# Mutating a minibinder against OLC1v1001544C1

The target is OLC1v1001544C1, from Oldenlandia corymbosa var. corymbosa.

Target sequence: MSTPEKIQEKIAMEIYFAKKLRKEIQRVKELQRKNDEKEALILIGEMEAGIIKAQDLDLRQTELTRAFVKNMLKSLEDHKKQEENKEGVQSNAVPAQGNEDGN

Starting 74-residue binder: MSEEEALRIIKEFLELEARFLRALRRALAEGDSEKADRIAEGLERIVREGDEGGDPDERIERIRELAEAIKEFR

The predicted pose of the binder on its target:
């Protein structure tokens, strides 16, 4: 009864369980990332308002806020590139197509 | 140079980043895209300078120069 079919069923169950476990790990990591983002936003806002100084941050908080700033810059840069590509495609459209004509 | 001094310098760059972020938010709220672009360029420079490392005295002097530059966006 230890046929190739039973071995394949056991392997399929182990793969299914491993995928389920990876999914749960990814969910926990995403929650951690969101919490880190919220913490960084609060810390940056408090520094802007003068409530705290950067020197008051511990190492973990310093690393979180630096990473957040870098991610914001990348997002701004990516958004700018996306808008330039979008405008370039629209500008390549023939002006005589009458989008403006569409009374 | 001590680990404490290195961390202190990193935190001074972070303080400048926070000031530039405030100025950037204000420029975006005003709809001044040219000012916002200049501030974002300054912020990118501050982040790059903070990552490069180097001689502590030179980094401190760079921080002073950038802190003077932010006064333009008061």
């Amino acid at each position: 009864m230890s046929t190739p079919e039973k071995i394949q069923e056991k392997i399929a169950m182990e793969i299914y369980f491993a995928k389920k476990l990876r999914k749960e790990i990814q969910r926990v990591k995403e929650l951690q990332r969101k919490n880190d983002e919220k913490e960084a936003l609060i810390l940056i806002g408090e520094m802007e308002a003068g409530i705290i100084k950067a020197q008051d941050l511990d190492l973990r908080q310093t690393e979180l806020t630096r990473a957040f700033v870098k991610n914001m810059l990348k997002s701004l840069e990516d958004h700018k590139k996306q808008e330039e590509n979008k405008e370039g495609v629209q500008s390549n459209a023939v002006p005589a197509q009458g989008n403006e004509d569409g009374n | 140079m001590s680990e404490e001094e290195a961390l202190r310098i990193i935190k001074e760059f972070l303080e400048l980043e926070a000031r530039f972020l405030r100025a950037l938010r204000r420029a975006l709220a005003e709809g001044d895209s040219e000012k916002a672009d200049r501030i974002a360029e300054g912020l990118e420079r501050i982040v790059r300078e903070g990552d490069e490392g180097g001689d502590p005295d030179e980094r401190i002097e760079r921080i002073r120069e950038l802190a003077e530059a932010i006064k333009e966006f008061r």

Every structure and outcome here is computed, and none is measured.

## L14->Q and L21->M

In the binder's first helix, L14 nestles against target M47, A54, T62 and T65, while L21 meets target M72. Do these mutations tighten the hold?

No, the predicted hold is looser, and the variant has no reliable placement. Polar glutamine may suit these partly greasy surroundings poorly, though methionine could share the blame.

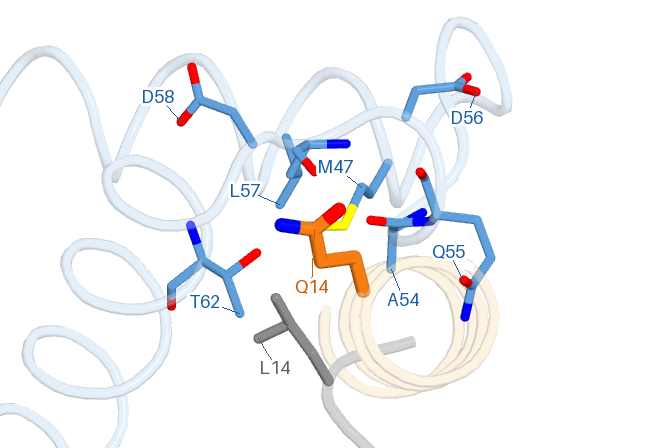
L14->Q is overlaid on the parent's pose, with the old side chain gray, the new one orange, and target residues including M47, A54 and T62 blue. The close-ups each come from a single predicted structure, whose polar contacts are dashed; the text goes by what most predictions agree on, which may be fewer bonds.

## L14->H and L21->M

The same leucines change, with histidine now facing target M47. Is that beneficial, detrimental or neutral?

Detrimental, by prediction, and the pose is again uncertain. A polar ring may be awkward to bury here, but L21->M still clouds the cause.

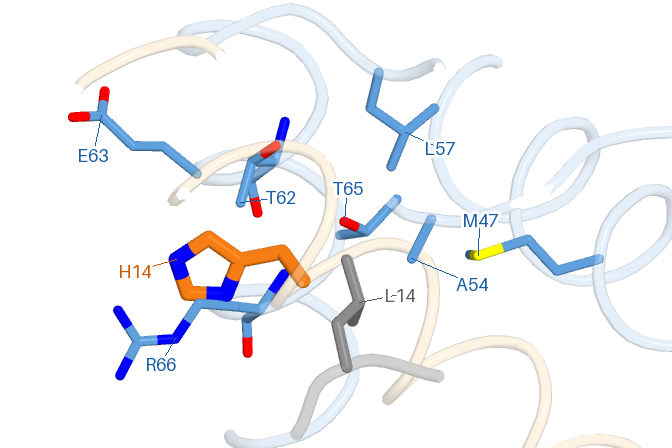
L14->H is overlaid on the parent's pose near target M47, A54 and T62.

## E44->F and D51->N

In the binder's second helix, E44 lies near the like-charged target E77, and D51 forms salt bridges with target R66 and K70. Should we worry about replacing them?

Yes, binding is predicted to worsen, with no dependable pose. Losing aspartate's charge may outweigh any relief from repulsion.

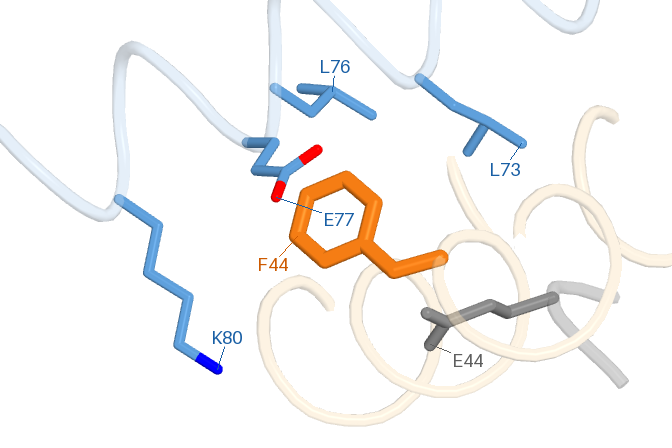
E44->F is shown beside target L73, L76, E77 and K80.

## E12->D and D51->S

Binder E12, in the first helix, only grazes target Q55, whereas D51 pairs with target R66 and K70. What would you expect these mutations to do?

They probably weaken binding, and the modelled placement is doubtful. Serine, short and uncharged, is the likelier culprit, although it is not tested alone.

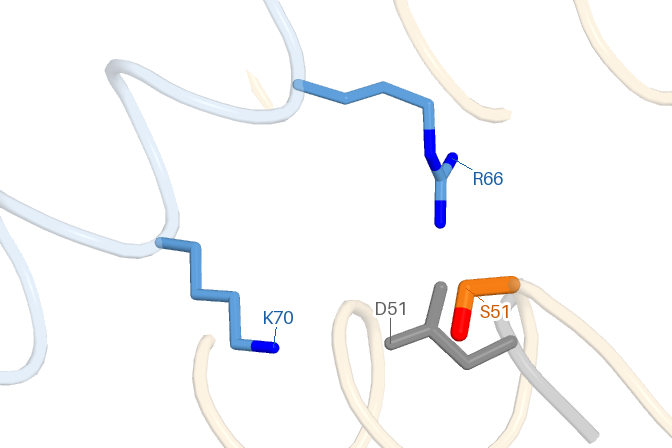
D51->S is shown with target R66 and K70.

## E44->Y

This removes the binder's negative charge near target E77. Does binding survive intact?

No, predicted binding weakens, and no trustworthy pose emerges. Removing the repulsion is apparently insufficient, or an aromatic ring fits badly.

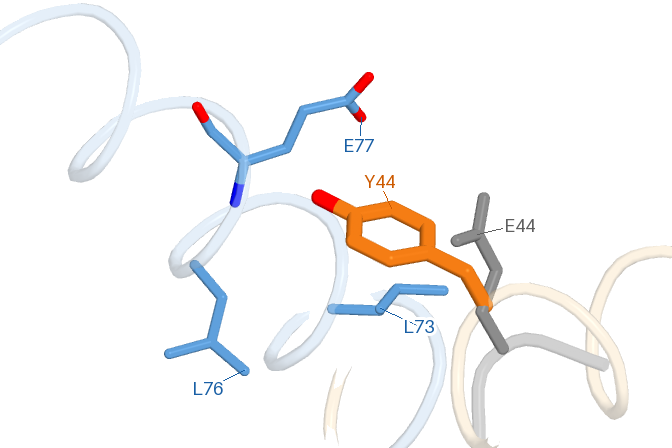
E44->Y is shown near target L73, L76 and E77.

## L14->E

The leucine against target M47, A54, T62 and T65 becomes acidic. Would this variant bind less well than the parent sequence?

Yes, less well in the prediction, with its position unresolved. Burying a charge and stripping away its water is probably costly.

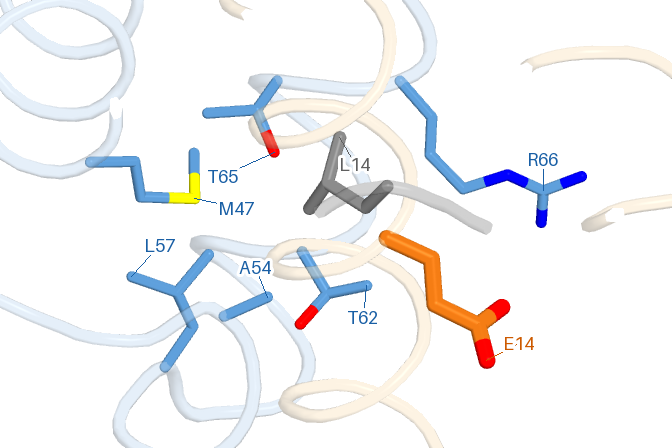
L14->E is overlaid on the parent's pose among target M47, A54, T62 and T65.

## E15->Y and L21->V

Binder E15, in the first helix, hydrogen-bonds to the backbone of target A54, and L21 touches target M72. Is the target now held more firmly?

No, about as firmly, by prediction, so the parent sequence stays. Y15 loses the hydrogen bond, and binder R25 loses its salt bridge to target E48. V21 reaches target I44 as well as M72, and such nonpolar gains may offset the losses.

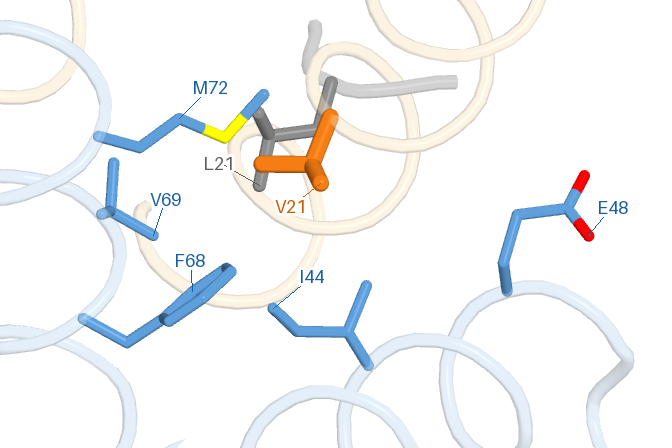
L21->V is shown with target I44, F68, V69 and M72.

## E44->R

The glutamate near target E77 now reverses its charge. Does that help, hurt or do nothing?

It is predicted to help, and the variant becomes the parent sequence. R44 forms a salt bridge with target E77 and lies against L73. Turning repulsion into attraction, which neither aromatic ring could do, likely explains the gain.

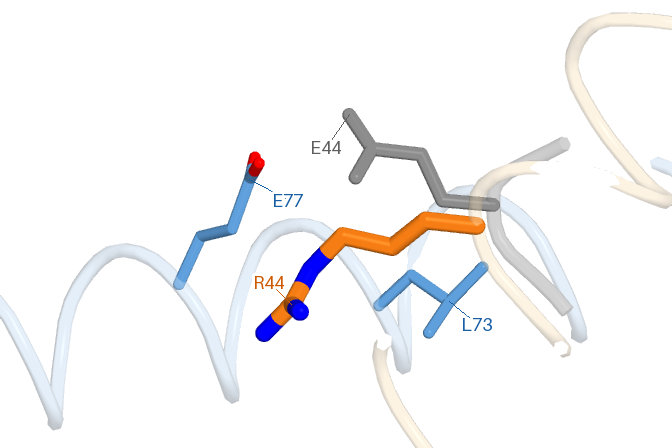
E44->R is shown with target L73 and E77.

## L14->A and A40->M

L14 sits against the patch around target M47, while A40, in the binder's second helix, just brushes target L73. Might this pair wreck binding?

No, predicted binding improves greatly, and both mutations are carried forward. M40 rests against target L73 and A14 against R66. Binder E17 gains a salt bridge to target R66, and binder L24 reaches target L76. A smaller residue at 14 may let the helix settle differently while methionine adds nonpolar surface, but their contributions cannot be separated.

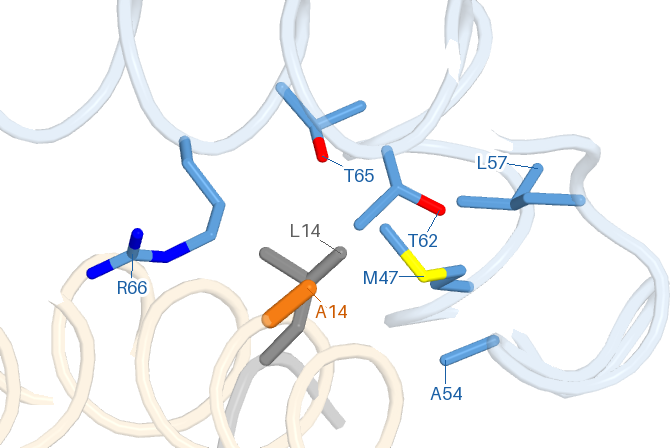
L14->A is shown near target M47, T62, T65 and R66.

## E12->Q and D51->M

E12 skims target Q55, and D51 bridges to target R66 and K70. What should happen to binding strength?

It is expected to fall sharply. Q12 remains peripheral, while M51 leans on target K70 with no salt bridges. The lost charge pairing is the likely cause.

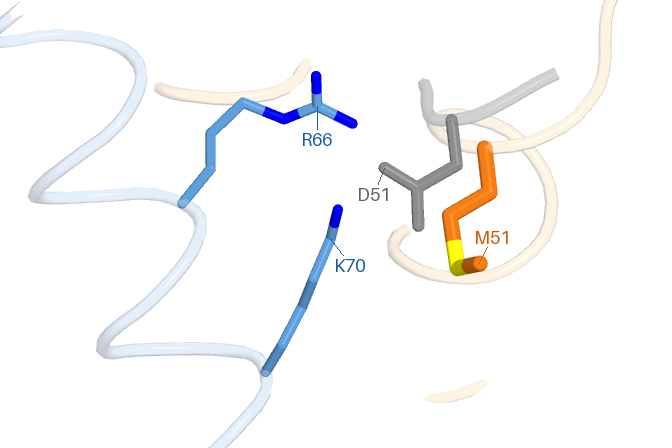
D51->M is shown with target R66 and K70.

## E15->P and D51->E

E15 rests on target A54, and D51 again gives way beside target R66 and K70. Does binding come through unharmed?

No, it is predicted to be far weaker, with no credible pose. Glutamate keeps the charge but reaches farther, and proline tends to disrupt helices, so either could be responsible.

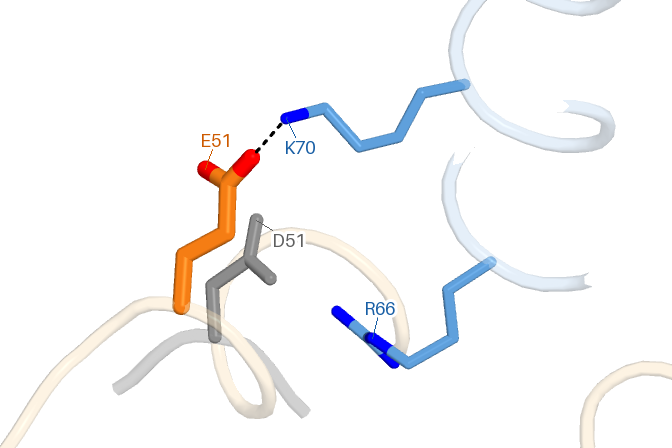
D51->E is shown with target R66 and K70.

## L21->A and D37->F

L21 contacts target F68 and M72, while D37, in the binder's second helix, forms a salt bridge with target K80. Would this variant trail the parent sequence?

Yes, its modelled binding is weaker. A21 touches target V69 and M72 but leaves F68, and F37 hardly meets K80. Both losses may matter.

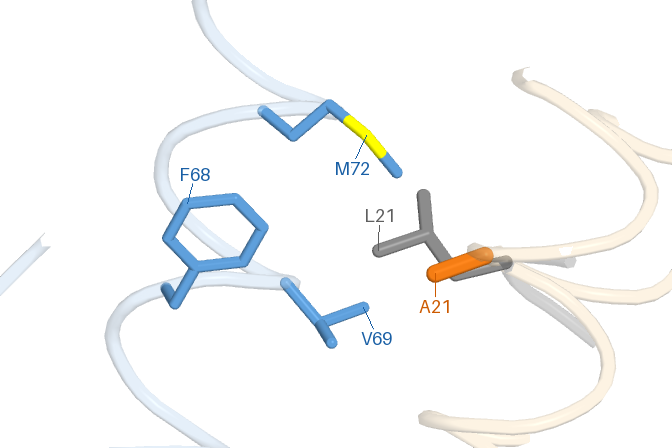
L21->A is shown with target F68, V69 and M72.

## K11->F and R22->V

In the binder's first helix, K11 lies along target A54 and Q55 and hydrogen-bonds to the backbone of Q55 and L57. R22 bonds to the backbone of target E48. Does the grip get firmer?

No, the predicted grip is much looser. F11 adds contact with target T62 and V22 still touches E48, but neither side chain can donate hydrogen bonds. Binder R8 also loses its bond to target Q55, so the damage may be shared.

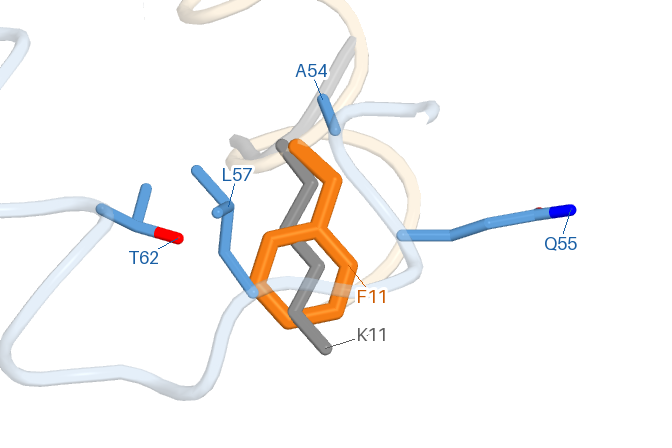
K11->F is shown near target A54, Q55, L57 and T62, with the old binder overlaid on the new pose.

## V47->F

V47, in the binder's second helix, touches target K70 and makes a backbone hydrogen bond with target R66. Is phenylalanine a gain, a loss or neither?

A predicted loss. F47 adds contact with target V69, but the bond to R66 disappears, as does binder D51's salt bridge to it. The bulky ring may disturb that polar network.

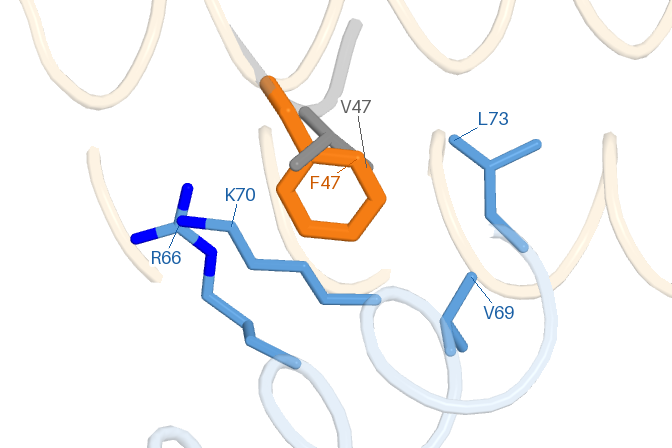
V47->F is shown among target R66, V69, K70 and L73.

## I10->Y

I10, in the binder's first helix, leans against target R66. Is tyrosine cause for concern?

No, it seems to leave predicted binding alone, and it is not kept. Y10 extends to target L59, T62 and E63, yet the added contacts bring no clear benefit.

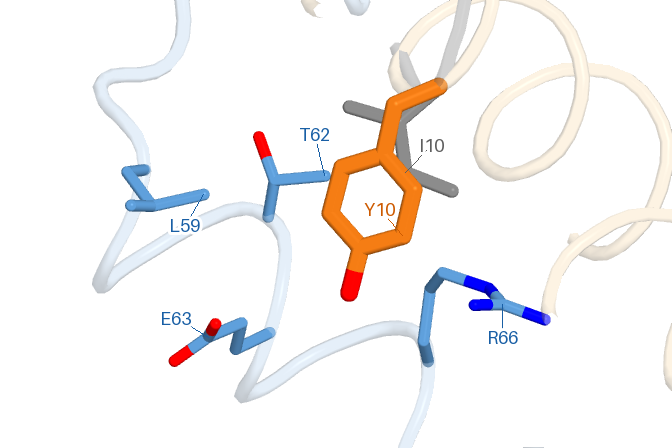
I10->Y is shown with target L59, T62, E63 and R66.

## D37->Y

Binder D37 pairs with target K80. What, if anything, would tyrosine change?

It probably weakens binding, the prediction says. Y37 scarcely reaches the lysine, and this lone mutation suggests that the salt bridge is worth keeping.

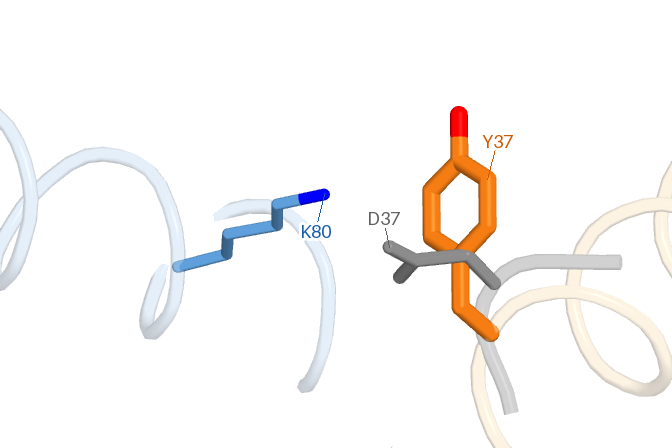
D37->Y is shown with target K80.

## A18->V and R22->L

A18, in the binder's first helix, lightly touches target I44, M47 and E48, while R22 bonds to the backbone of E48. Does binding withstand the swap?

Yes, and it is predicted to improve, giving a new parent sequence. V18 fits against target I44 and M47, L22 lies along E48, and binder E15 regains its bond to target A54. Better filling of the nonpolar patch may outweigh arginine's lost bond, though neither mutation is isolated.

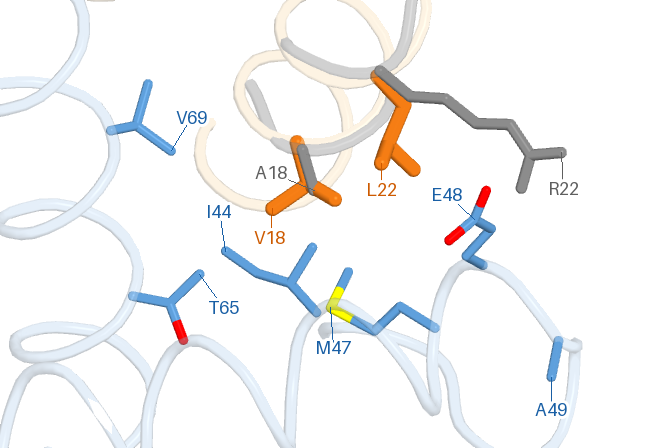
A18->V and R22->L are shown near target I44, M47 and E48.

## E17->L and V47->F

E17, in the binder's first helix, touches target V69 and forms a salt bridge with R66, while V47 meets target K70. Would this variant bind less well?

Yes, far less well in the model. F47 spreads across target R66, V69, K70 and L73, but L17 cannot keep the salt bridge, and binder I10 and A14 lose touch with R66. Extra nonpolar contact seems a poor substitute for that pairing.

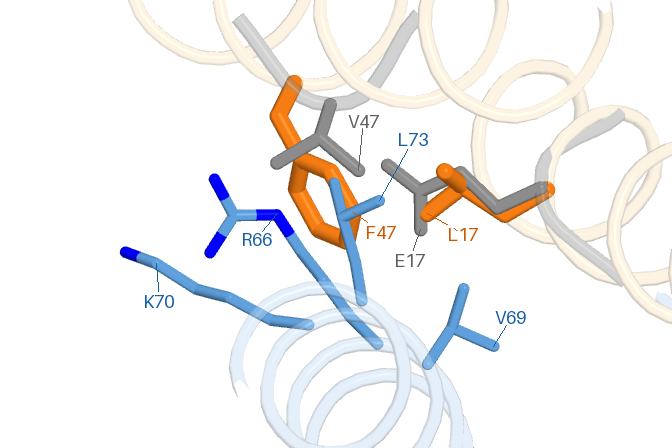
V47->F and E17->L are shown with target R66, V69, K70 and L73.

## V47->F and G50->S

V47 lies against target K70, and nearby binder G50 is only just in reach of target R66. Is the hold any firmer?

No, it is predicted to be about as firm, and neither mutation is kept. F47 contacts target V69, K70 and L73. Binder D51 loses its salt bridge to target R66, but S50 hydrogen-bonds to that arginine, perhaps compensating.

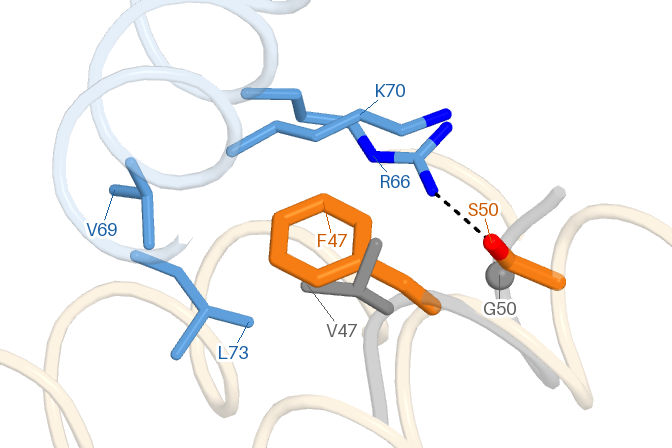
V47->F and G50->S are shown with target R66, V69, K70 and L73.

## What the predictions favor

The best design carries L14->A, A18->V, R22->L, A40->M and E44->R. It is predicted to bind far better than the start, with a confidently modelled interface.

Final sequence: MSEEEALRIIKEFAELEVRFLLALRRALAEGDSEKADRIMEGLRRIVREGDEGGDPDERIERIRELAEAIKEFR

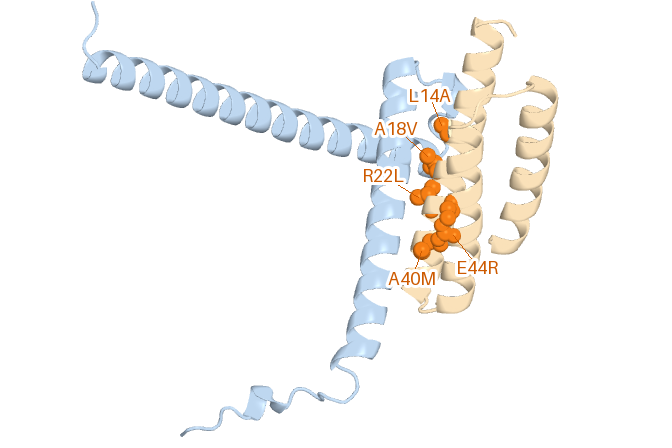
The final complex shows the target in pale blue, the binder in pale orange, and side chains changed from the start as orange spheres.

The predictions favor complementary charges along one helical stretch of the target: binder E17 and D51 for target R66, D51 for K70, R44 for E77, and D37 for K80. They also favor keeping binder K11, which hydrogen-bonds to the backbone of target loop residue L57.

Elsewhere they favor modest nonpolar side chains: binder V18 against target I44 and M47, L21 against F68, V69 and M72, and L24 and L43 against L76 and L73 respectively. Alanine at 14 with methionine at 40, and valine at 18 with leucine at 22, are supported only as pairs.

The changes to avoid, by these predictions, are polar or charged residues at binder position 14, aromatic rings at 37 or 44, and trading salt bridges for nonpolar bulk. Phenylalanine at 47 is at best tolerated.